The starting design is a 118-residue nanobody that sits against a helical patch on a response regulator transcription factor from an Anaerolineales bacterium. Residues are numbered sequentially along each chain, not by an antibody scheme.

Target sequence: MSLPANKILIVFDEPMIAQLYDLILRNQGFETVVADLAAEPDIEWWLNDIDLVVFEKNMYFPKHALTSDHLFSRAKGSISSIVLVNKADDPTPFDSGLQHRGLRKPVAPDRLKAVVQDIFANA

Starting nanobody: QVQLQESGGGLVQAGGSLRLSCAASGYTFNIAVTGWYRQAPGKEREFVAAIYRGDRTAYADSVKGRFTISRDNAKNTVYLQMNSLKPEDTAVYYCAAILVGDYPTIYWGQGTQVTVSS

The predicted pose of the binder on its target:
Amino acid sequence: MSLPANKILIVFDEPMIAQLYDLILRNQGFETVVADLAAEPDIEWWLNDIDLVVFEKNMYFPKHALTSDHLFSRAKGSISSIVLVNKADDPTPFDSGLQHRGLRKPVAPDRLKAVVQDIFANA
Amino acid sequence: QVQLQESGGGLVQAGGSLRLSCAASGYTFNIAVTGWYRQAPGKEREFVAAIYRGDRTAYADSVKGRFTISRDNAKNTVYLQMNSLKPEDTAVYYCAAILVGDYPTIYWGQGTQVTVSS
């Protein structure tokens, strides 16, 4: 069966946690890509085929002098998003409609799964 | 609270094999994932492999097909079998664990040196 799977890009700076997110989402039937931050040459290619991006706010890519916020400025409108913010930050400005959510770190894998499922159920 | 102790590091010729062990003690019942990272001189620490509850595994692309992570639950020990070793595998290897009730804290071992001579 080749039904379209909802495709998710995970941008997170701790690989073991990113892989845990990847595994729990794949177990629910989503297709996931974990960004390789050390060798990430073509992030814009990924956005062309992504339904949802999960990313840390203000993650800095020193190699490219670019933040995650800049990367995903083009995700507006058609791509859903989950922005992970630091404990001191307010996540509520990132809530927009049903397709864009802010979550304060730490975000447990089961919590991320629930929010992802909610986004796609309301799409 | 979990303590991790690595062993099995050493000097090996290119093409050789080593098996690293990570013995866990303390509240090991709650371990959700155990993994291996490595850090070569002058480089950032990088992910190598992880094993999750239910024996699902993940590997860095650079080690797929050469390294195998496995677990012996009776000994609370996770193994990293490293085959076809290359000089670029030279690094300090660290065991890491995440506990279910203590997420997102990562518990680290002290590290074990692996040196692959050409």

The binder's Val33, Tyr37, Ala96 and Ile98 gather around the target's Met16, and Tyr37 also hydrogen-bonds to target Glu14 and the Met16 backbone. Binder Tyr52 in CDR2 lies along Gln19, Leu20 and Leu23 of the same helix, while Tyr103 in CDR3 reaches from that helix to the target's Val107, Ala108 and Pro109. All structures and binding effects here are computed by a prediction model, and none is measured.

## Step 1: Tyr52Trp

The edit enlarges the CDR2 aromatic that rests on target Gln19, Leu20 and Leu23. Carrying Tyr52Trp, the binder is predicted to bind worse than the running best, which is still the starting design.

The model cannot place this variant reliably, so there are no new contacts to read. The larger ring may be hard to accommodate among its present neighbors. The edit is dropped.

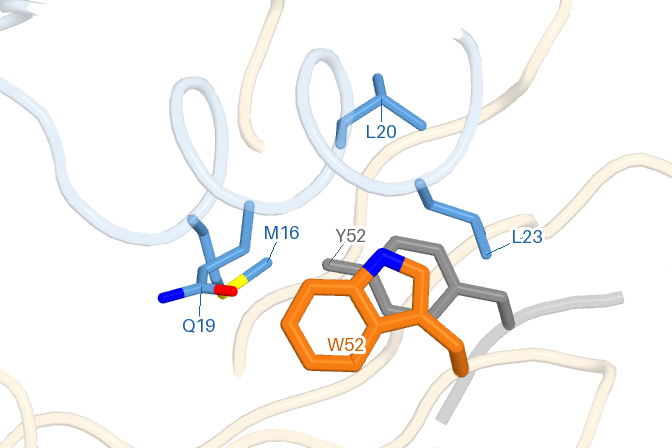
Tyr52Trp beside target Met16, Gln19, Leu20 and Leu23, with the old side chain in gray, the new one in orange and target residues in blue. These views use one predicted model apiece and draw its polar contacts as dashes; the description keeps to bonds found in a majority of the models.

## Step 2: Ala97Ser

This adds a hydroxyl to a CDR3 residue that only grazes target Met16. The computed call for Ala97Ser is that binding is down.

No trustworthy pose emerges, and so marginal a contact does not explain the loss. Perhaps a polar group disturbs the base of the loop. Ala97 stays.

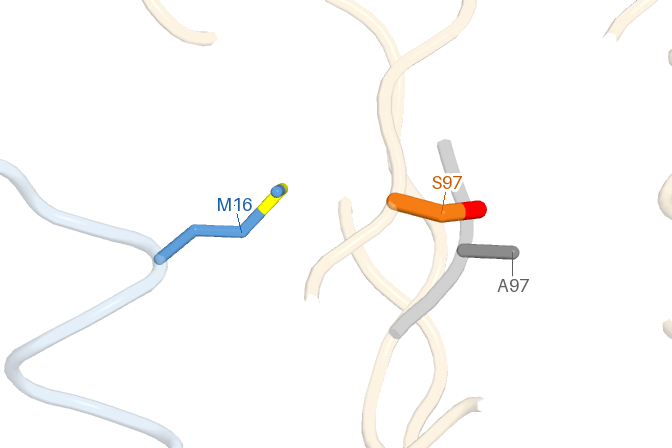
Ala97Ser next to target Met16.

## Step 3: Ala58Phe and Ile106Met

Binder Ala58 in CDR2 touches target Gln19, and Ile106 in CDR3 touches target Glu14. Looking at Ala58Phe with Ile106Met, the predicted binding verdict is favorable.

Phe58 meets Gln19 with a much larger side chain, and Met106 keeps Glu14 while also reaching Met16. A broad ring and a longer, flexible chain plausibly bury more of the target, though their shares cannot be separated. Both join the running best.

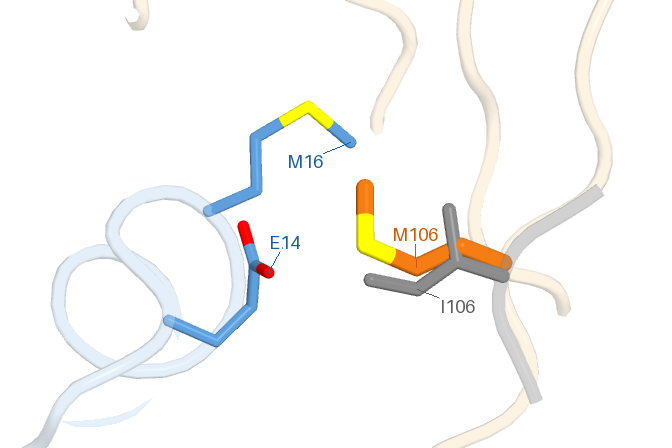
Ile106Met with target Glu14 and Met16.

## Step 4: Ala32Pro and Arg56Ile

Binder Ala32 in CDR1 has no consistent contact with the target. Arg56 in CDR2 forms a salt bridge with target Asp22 and leans on Leu23, but also sits near the like charge of Arg26. Predicted binding to the target after Ala32Pro and Arg56Ile is reduced.

The docking becomes uncertain. Isoleucine cannot make the salt bridge, and proline restricts the CDR1 backbone, so either could be responsible. Neither is kept.

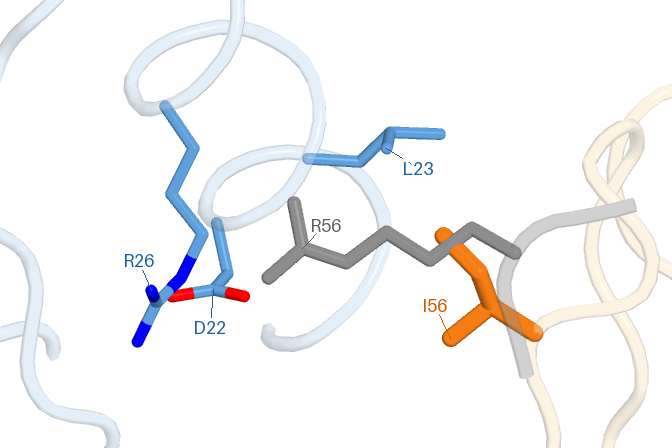
Arg56Ile near target Asp22, Leu23 and Arg26.

## Step 5: Ile98Ser and Tyr103Thr

In the running best, these CDR3 residues cover a hydrophobic stretch of the target, with Ile98 on Met16 and Leu20, and Tyr103 on Leu20 and Pro109. Ile98Ser and Tyr103Thr, when placed in that design, shift predicted binding sharply for the worse.

The model finds no dependable binding mode. Small polar side chains probably leave this greasy surface poorly covered. Both edits are discarded.

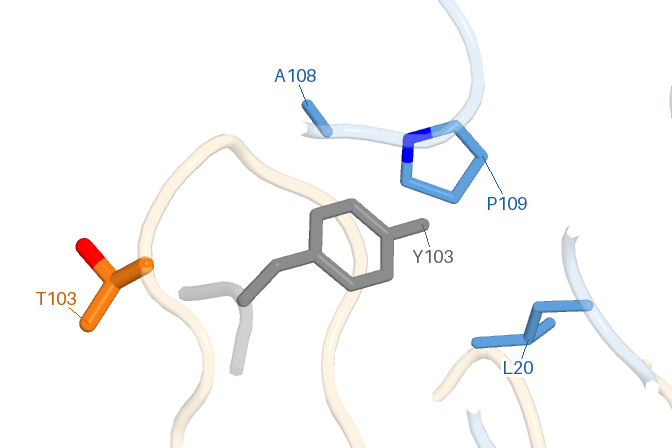
Tyr103Thr, laid onto the earlier design's pose, with target Leu20, Ala108 and Pro109.

## Step 6: Val33Leu and Arg56Ser

Binder Val33 in CDR1 sits against target Met16, and Arg56 still pairs with Asp22 and touches Leu23, close to Arg26. Carrying Val33Leu and Arg56Ser, the binder probably binds worse than the running best, by the model's estimate.

Leu33 contacts Leu20 instead of Met16, while Ser56 loses the salt bridge and only brushes Leu23. Binder Tyr103 picks up Pro106, but both it and Tyr52 leave Leu20, and Tyr52 loses a hydrogen bond to the Met16 backbone. Leucine may be displacing its neighbors, although the missing arginine could matter as much. The running best stands.

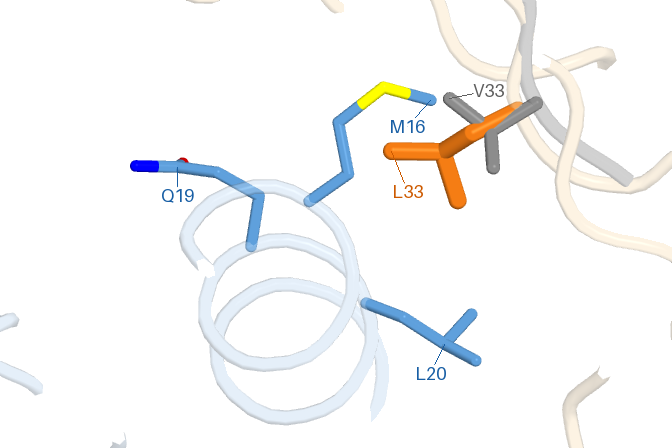
Val33Leu among target Met16, Gln19 and Leu20.

## Step 7: Val33Gly

This edit removes the CDR1 side chain that presses on target Met16. The model's call for Val33Gly is that binding is up.

Gly33 hardly reaches Met16, and the gains appear elsewhere. Binder Phe47 meets Gln19, Tyr52 hydrogen-bonds to Gln19, and Phe58 extends to Leu23, though Tyr103 lets go of Leu20. Removing bulk seems to let the helix settle against CDR2 and the framework, which would also fit the result with leucine. Gly33 is carried forward.

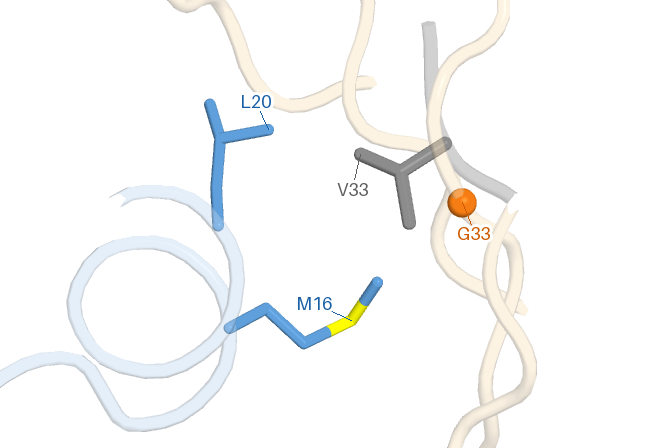
Val33Gly with target Met16 and Leu20.

## Step 8: Gly35Ala and Tyr103Asn

Binder Gly35 lies at the fringe of target Met16, and Tyr103 now rests on target Pro106. For Gly35Ala with Tyr103Asn, the computed binding verdict is strongly unfavorable.

No convincing complex is predicted. An added methyl may crowd Met16, and asparagine is a poor replacement for a ring stacked on proline. The pair is dropped with the cause unresolved.

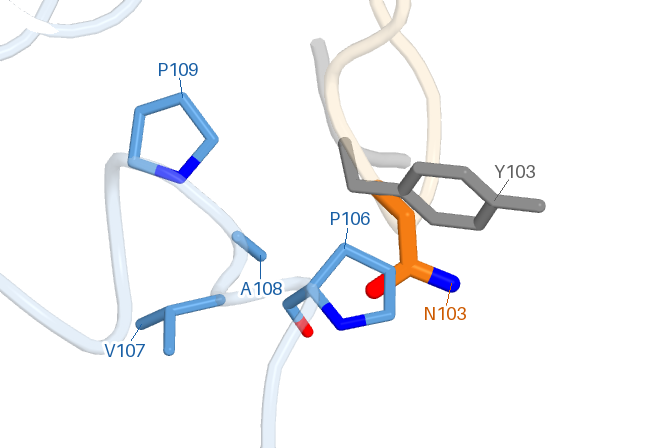
Tyr103Asn beside target Pro106, Val107, Ala108 and Pro109.

## Step 9: Tyr52Trp and Tyr103Leu

Binder Tyr52 lies along target Gln19, Leu20 and Leu23, with hydrogen bonds to Gln19 and the Met16 backbone. Tyr103 touches Pro106. After Tyr52Trp and Tyr103Leu, modelled binding to the target is improved.

Trp52 gives up the backbone bond but keeps the other contacts and adds packing against Met16. Leu103 covers Pro106 and Ala108, suggesting that a nonpolar side chain suffices there. Meanwhile, binder Ile98 loses Leu20 and Pro104 loses Pro109.

Tyr52Trp alone was unfavorable in step 1. Gly33 may since have made room for it, but positions 58 and 106 have changed too, and Leu103 could be supplying the gain. Both edits are kept.

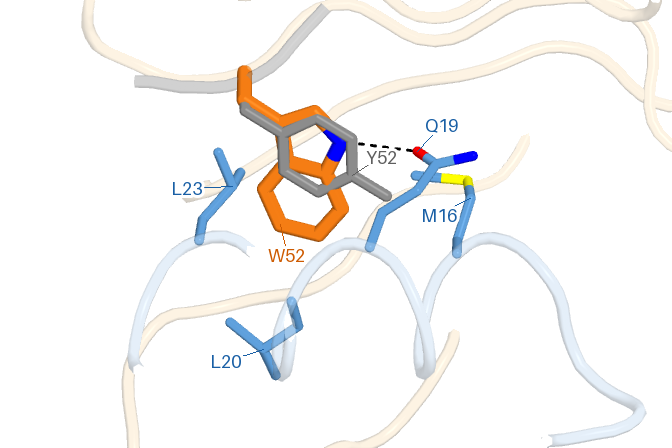
Tyr52Trp against target Met16, Gln19, Leu20 and Leu23.

## Step 10: Ile98Val and Pro104Ile

In CDR3, Ile98 touches target Met16 and Ile17, and Pro104 touches Leu20. Placed in the running best, Ile98Val and Pro104Ile leave predicted binding about where it was.

Val98 holds the same partners, and Ile104 adds Tyr21 and Pro109. A like-charge approach between binder Asp61 and target Asp36 also disappears. The contacts do not explain why this brings no gain, though losing proline's rigidity might offset it. Neither edit is adopted.

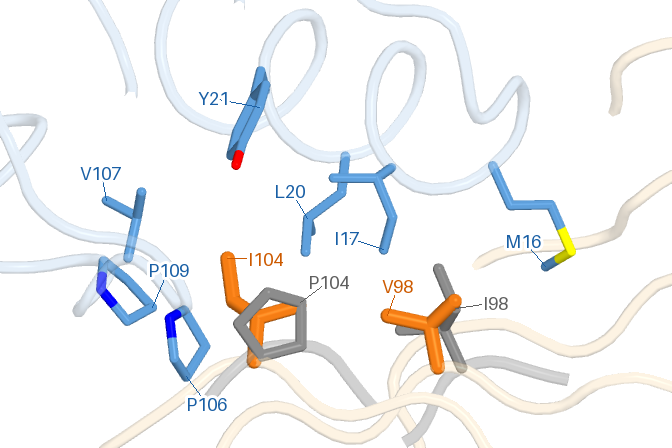
Pro104Ile and Ile98Val with target Met16, Ile17, Leu20, Tyr21, Pro106, Val107 and Pro109.

## Step 11: Ala32Glu and Pro104Ile

Binder Ala32 makes no lasting contact with the target, and Pro104 sits on Leu20. Carrying Ala32Glu and Pro104Ile, the binder is expected to bind much like the running best.

Glu32 stays clear of the target, and Ile104 again reaches Leu20, Tyr21 and Pro109. A flat result with a different partner edit suggests that the extra reach at 104 is worth little overall. The running best is unchanged.

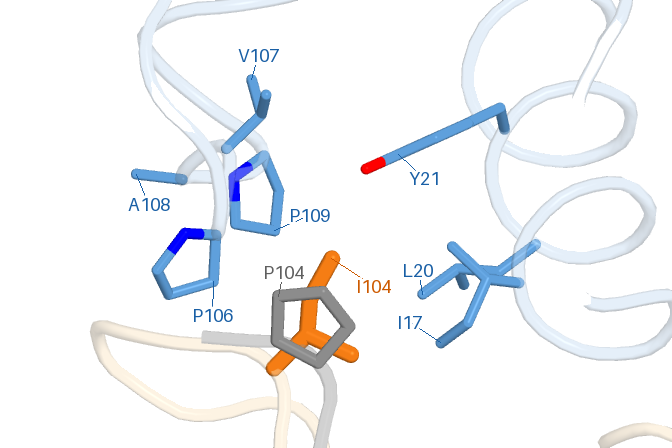
Pro104Ile amid target Ile17, Leu20, Tyr21, Pro106, Val107, Ala108 and Pro109.

## Step 12: Trp52Phe and Phe58Ser

Binder Trp52 spans target Met16, Gln19, Leu20 and Leu23 and hydrogen-bonds to Gln19, while Phe58 covers Gln19 and Leu23. The prediction for Trp52Phe with Phe58Ser is that binding is down.

Phe52 loses Leu23 and has no polar group for the hydrogen bond, and Ser58 only skims Gln19. Binder Ile98 regains Leu20, but Tyr37 leaves Pro15, Phe47 leaves Gln19 and Arg56 leaves Leu23. Shrinking both side chains apparently loosens the hold along the helix, and the edits are dropped.

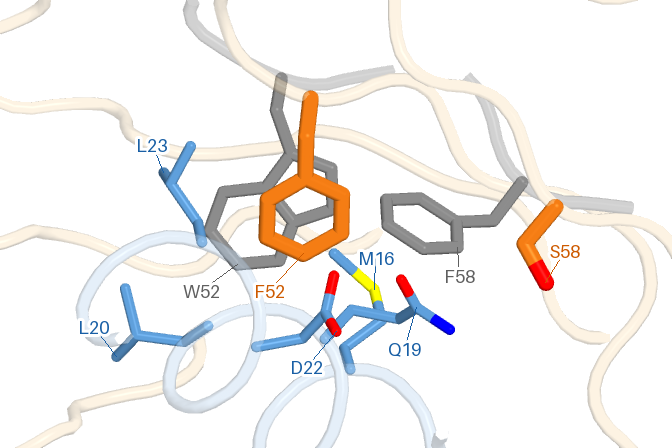
Trp52Phe and Phe58Ser along target Met16, Gln19, Leu20, Asp22 and Leu23.

## Step 13: Phe58Asn and Ala96Phe

Binder Phe58 lies over target Gln19 and Leu23, and Ala96, at the base of CDR3, lightly touches Met16. Looking at Phe58Asn and Ala96Phe, the modelled verdict on binding is strongly unfavorable.

The variant has no reliable placement. Asparagine probably uncovers Leu23, while a ring at 96 could intrude on the space Met16 occupies. Neither is retained.

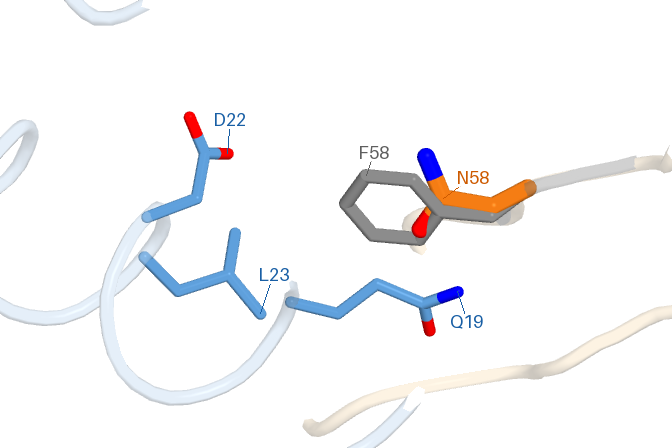
Phe58Asn, laid onto the earlier design's pose, near target Gln19, Asp22 and Leu23.

## Step 14: Gly35Tyr and Asp102Glu

Both binder residues make only glancing contacts, Gly35 with target Met16 and Asp102 with Ala108 and Pro109. Predicted binding after Gly35Tyr and Asp102Glu is greatly reduced.

The model cannot settle on a pose. Asp102Glu is a conservative change at the edge, so a tyrosine colliding with Met16 is the likelier cause, although it is not tested alone. Both are left behind.

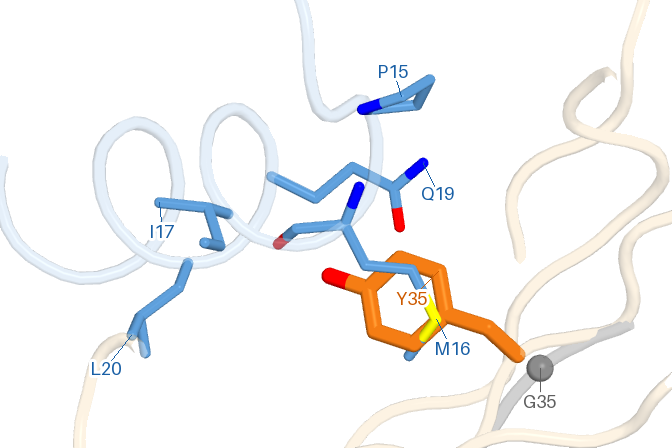
Gly35Tyr, laid onto the earlier design's pose, with target Pro15, Met16, Ile17, Gln19 and Leu20.

## Step 15: Ile98Val and Leu99Ser

Binder Ile98 contacts target Met16 and Ile17, while neighboring Leu99 has no regular partner on the target. Put into the running best, Ile98Val and Leu99Ser shift computed binding favorably.

Val98 keeps the same contacts and Ser99 stays off the target, so the contacts do not account for the gain. Ile98Val was part of a neutral pair in step 10, which hints at an indirect effect of Ser99 on the loop without establishing it. Both edits are carried forward.

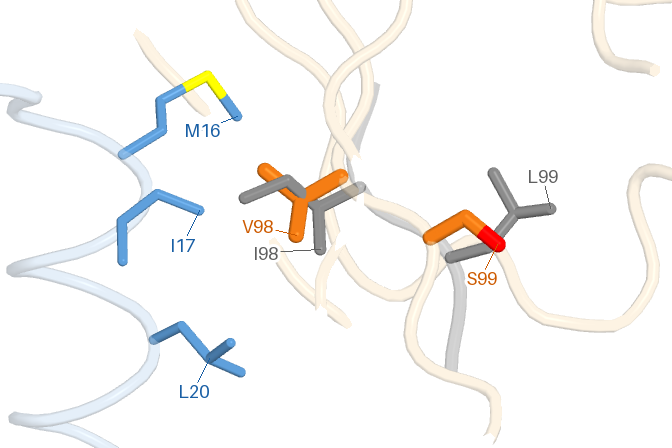
Ile98Val and Leu99Ser near target Met16, Ile17 and Leu20.

## Step 16: Gly35Leu and Trp52Phe

Binder Gly35 just brushes target Met16, while Trp52 covers Met16, Gln19, Leu20 and Leu23 and hydrogen-bonds to Gln19. Carrying Gly35Leu and Trp52Phe, the binder is predicted to bind far worse than the running best.

No credible pose results. Phe52 still allowed one in step 12, whereas every variant with a side chain at 35 has lost it. Crowding of Met16 is thus a reasonable inference, though each of those variants had a second edit. The pair is not kept.

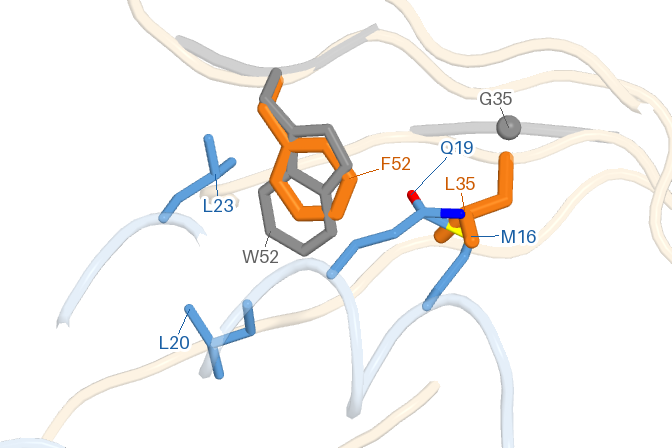
Trp52Phe and Gly35Leu, laid onto the earlier design's pose, with target Met16, Gln19, Leu20 and Leu23.

## What this target wants

The best design overall comes from step 15 and carries Val33Gly, Tyr52Trp, Ala58Phe, Ile98Val, Leu99Ser, Tyr103Leu and Ile106Met. It is predicted to bind far better than the start, with moderate confidence in the modelled interface.

Final nanobody: QVQLQESGGGLVQAGGSLRLSCAASGYTFNIAGTGWYRQAPGKEREFVAAIWRGDRTFYADSVKGRFTISRDNAKNTVYLQMNSLKPEDTAVYYCAAVSVGDLPTMYWGQGTQVTVSS

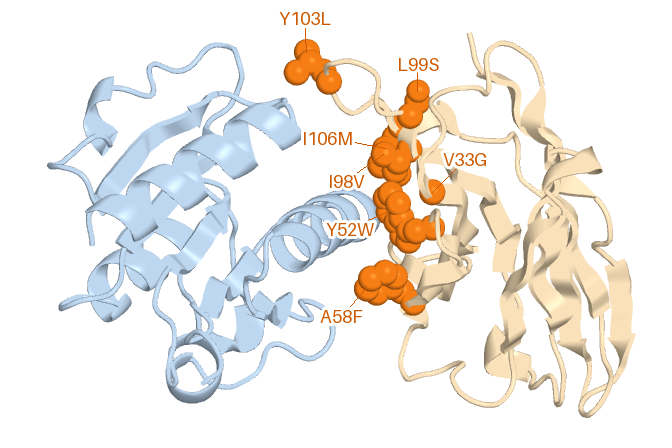
The whole final complex, with the target in pale blue, the binder in pale orange and side chains that differ from the start as orange spheres.

The predictions favor a roomy, nonpolar cradle for target Met16, lined by binder Tyr37, Phe47, Ala50, Trp52, Val98 and Met106, with glycine at 33 and 35 and alanine at 96 apparently leaving space. Beside it, binder Tyr37 hydrogen-bonds to target Glu14 and Arg45 forms a salt bridge with it, though neither was varied.

Along target Gln19, Leu20 and Leu23, they favor large aromatics at binder 52 and 58, with a hydrogen bond from 52 to Gln19. Tryptophan is supported only in the later background. Arg56 seems worth keeping, although the final model shows it on Leu23 without the Asp22 salt bridge. In CDR3, nonpolar residues at 98 and 103 suit the Met16–Ile17 patch and the Pro106 loop, respectively, while extra reach at 104 brings no predicted benefit.

The predictions argue against added bulk around Met16 at binder 33, 35 or 96, against serine at 97, and against small polar residues at 58, 98 or 103. Most of these warnings rest on paired edits, so they are firmer as a pattern than for any single position.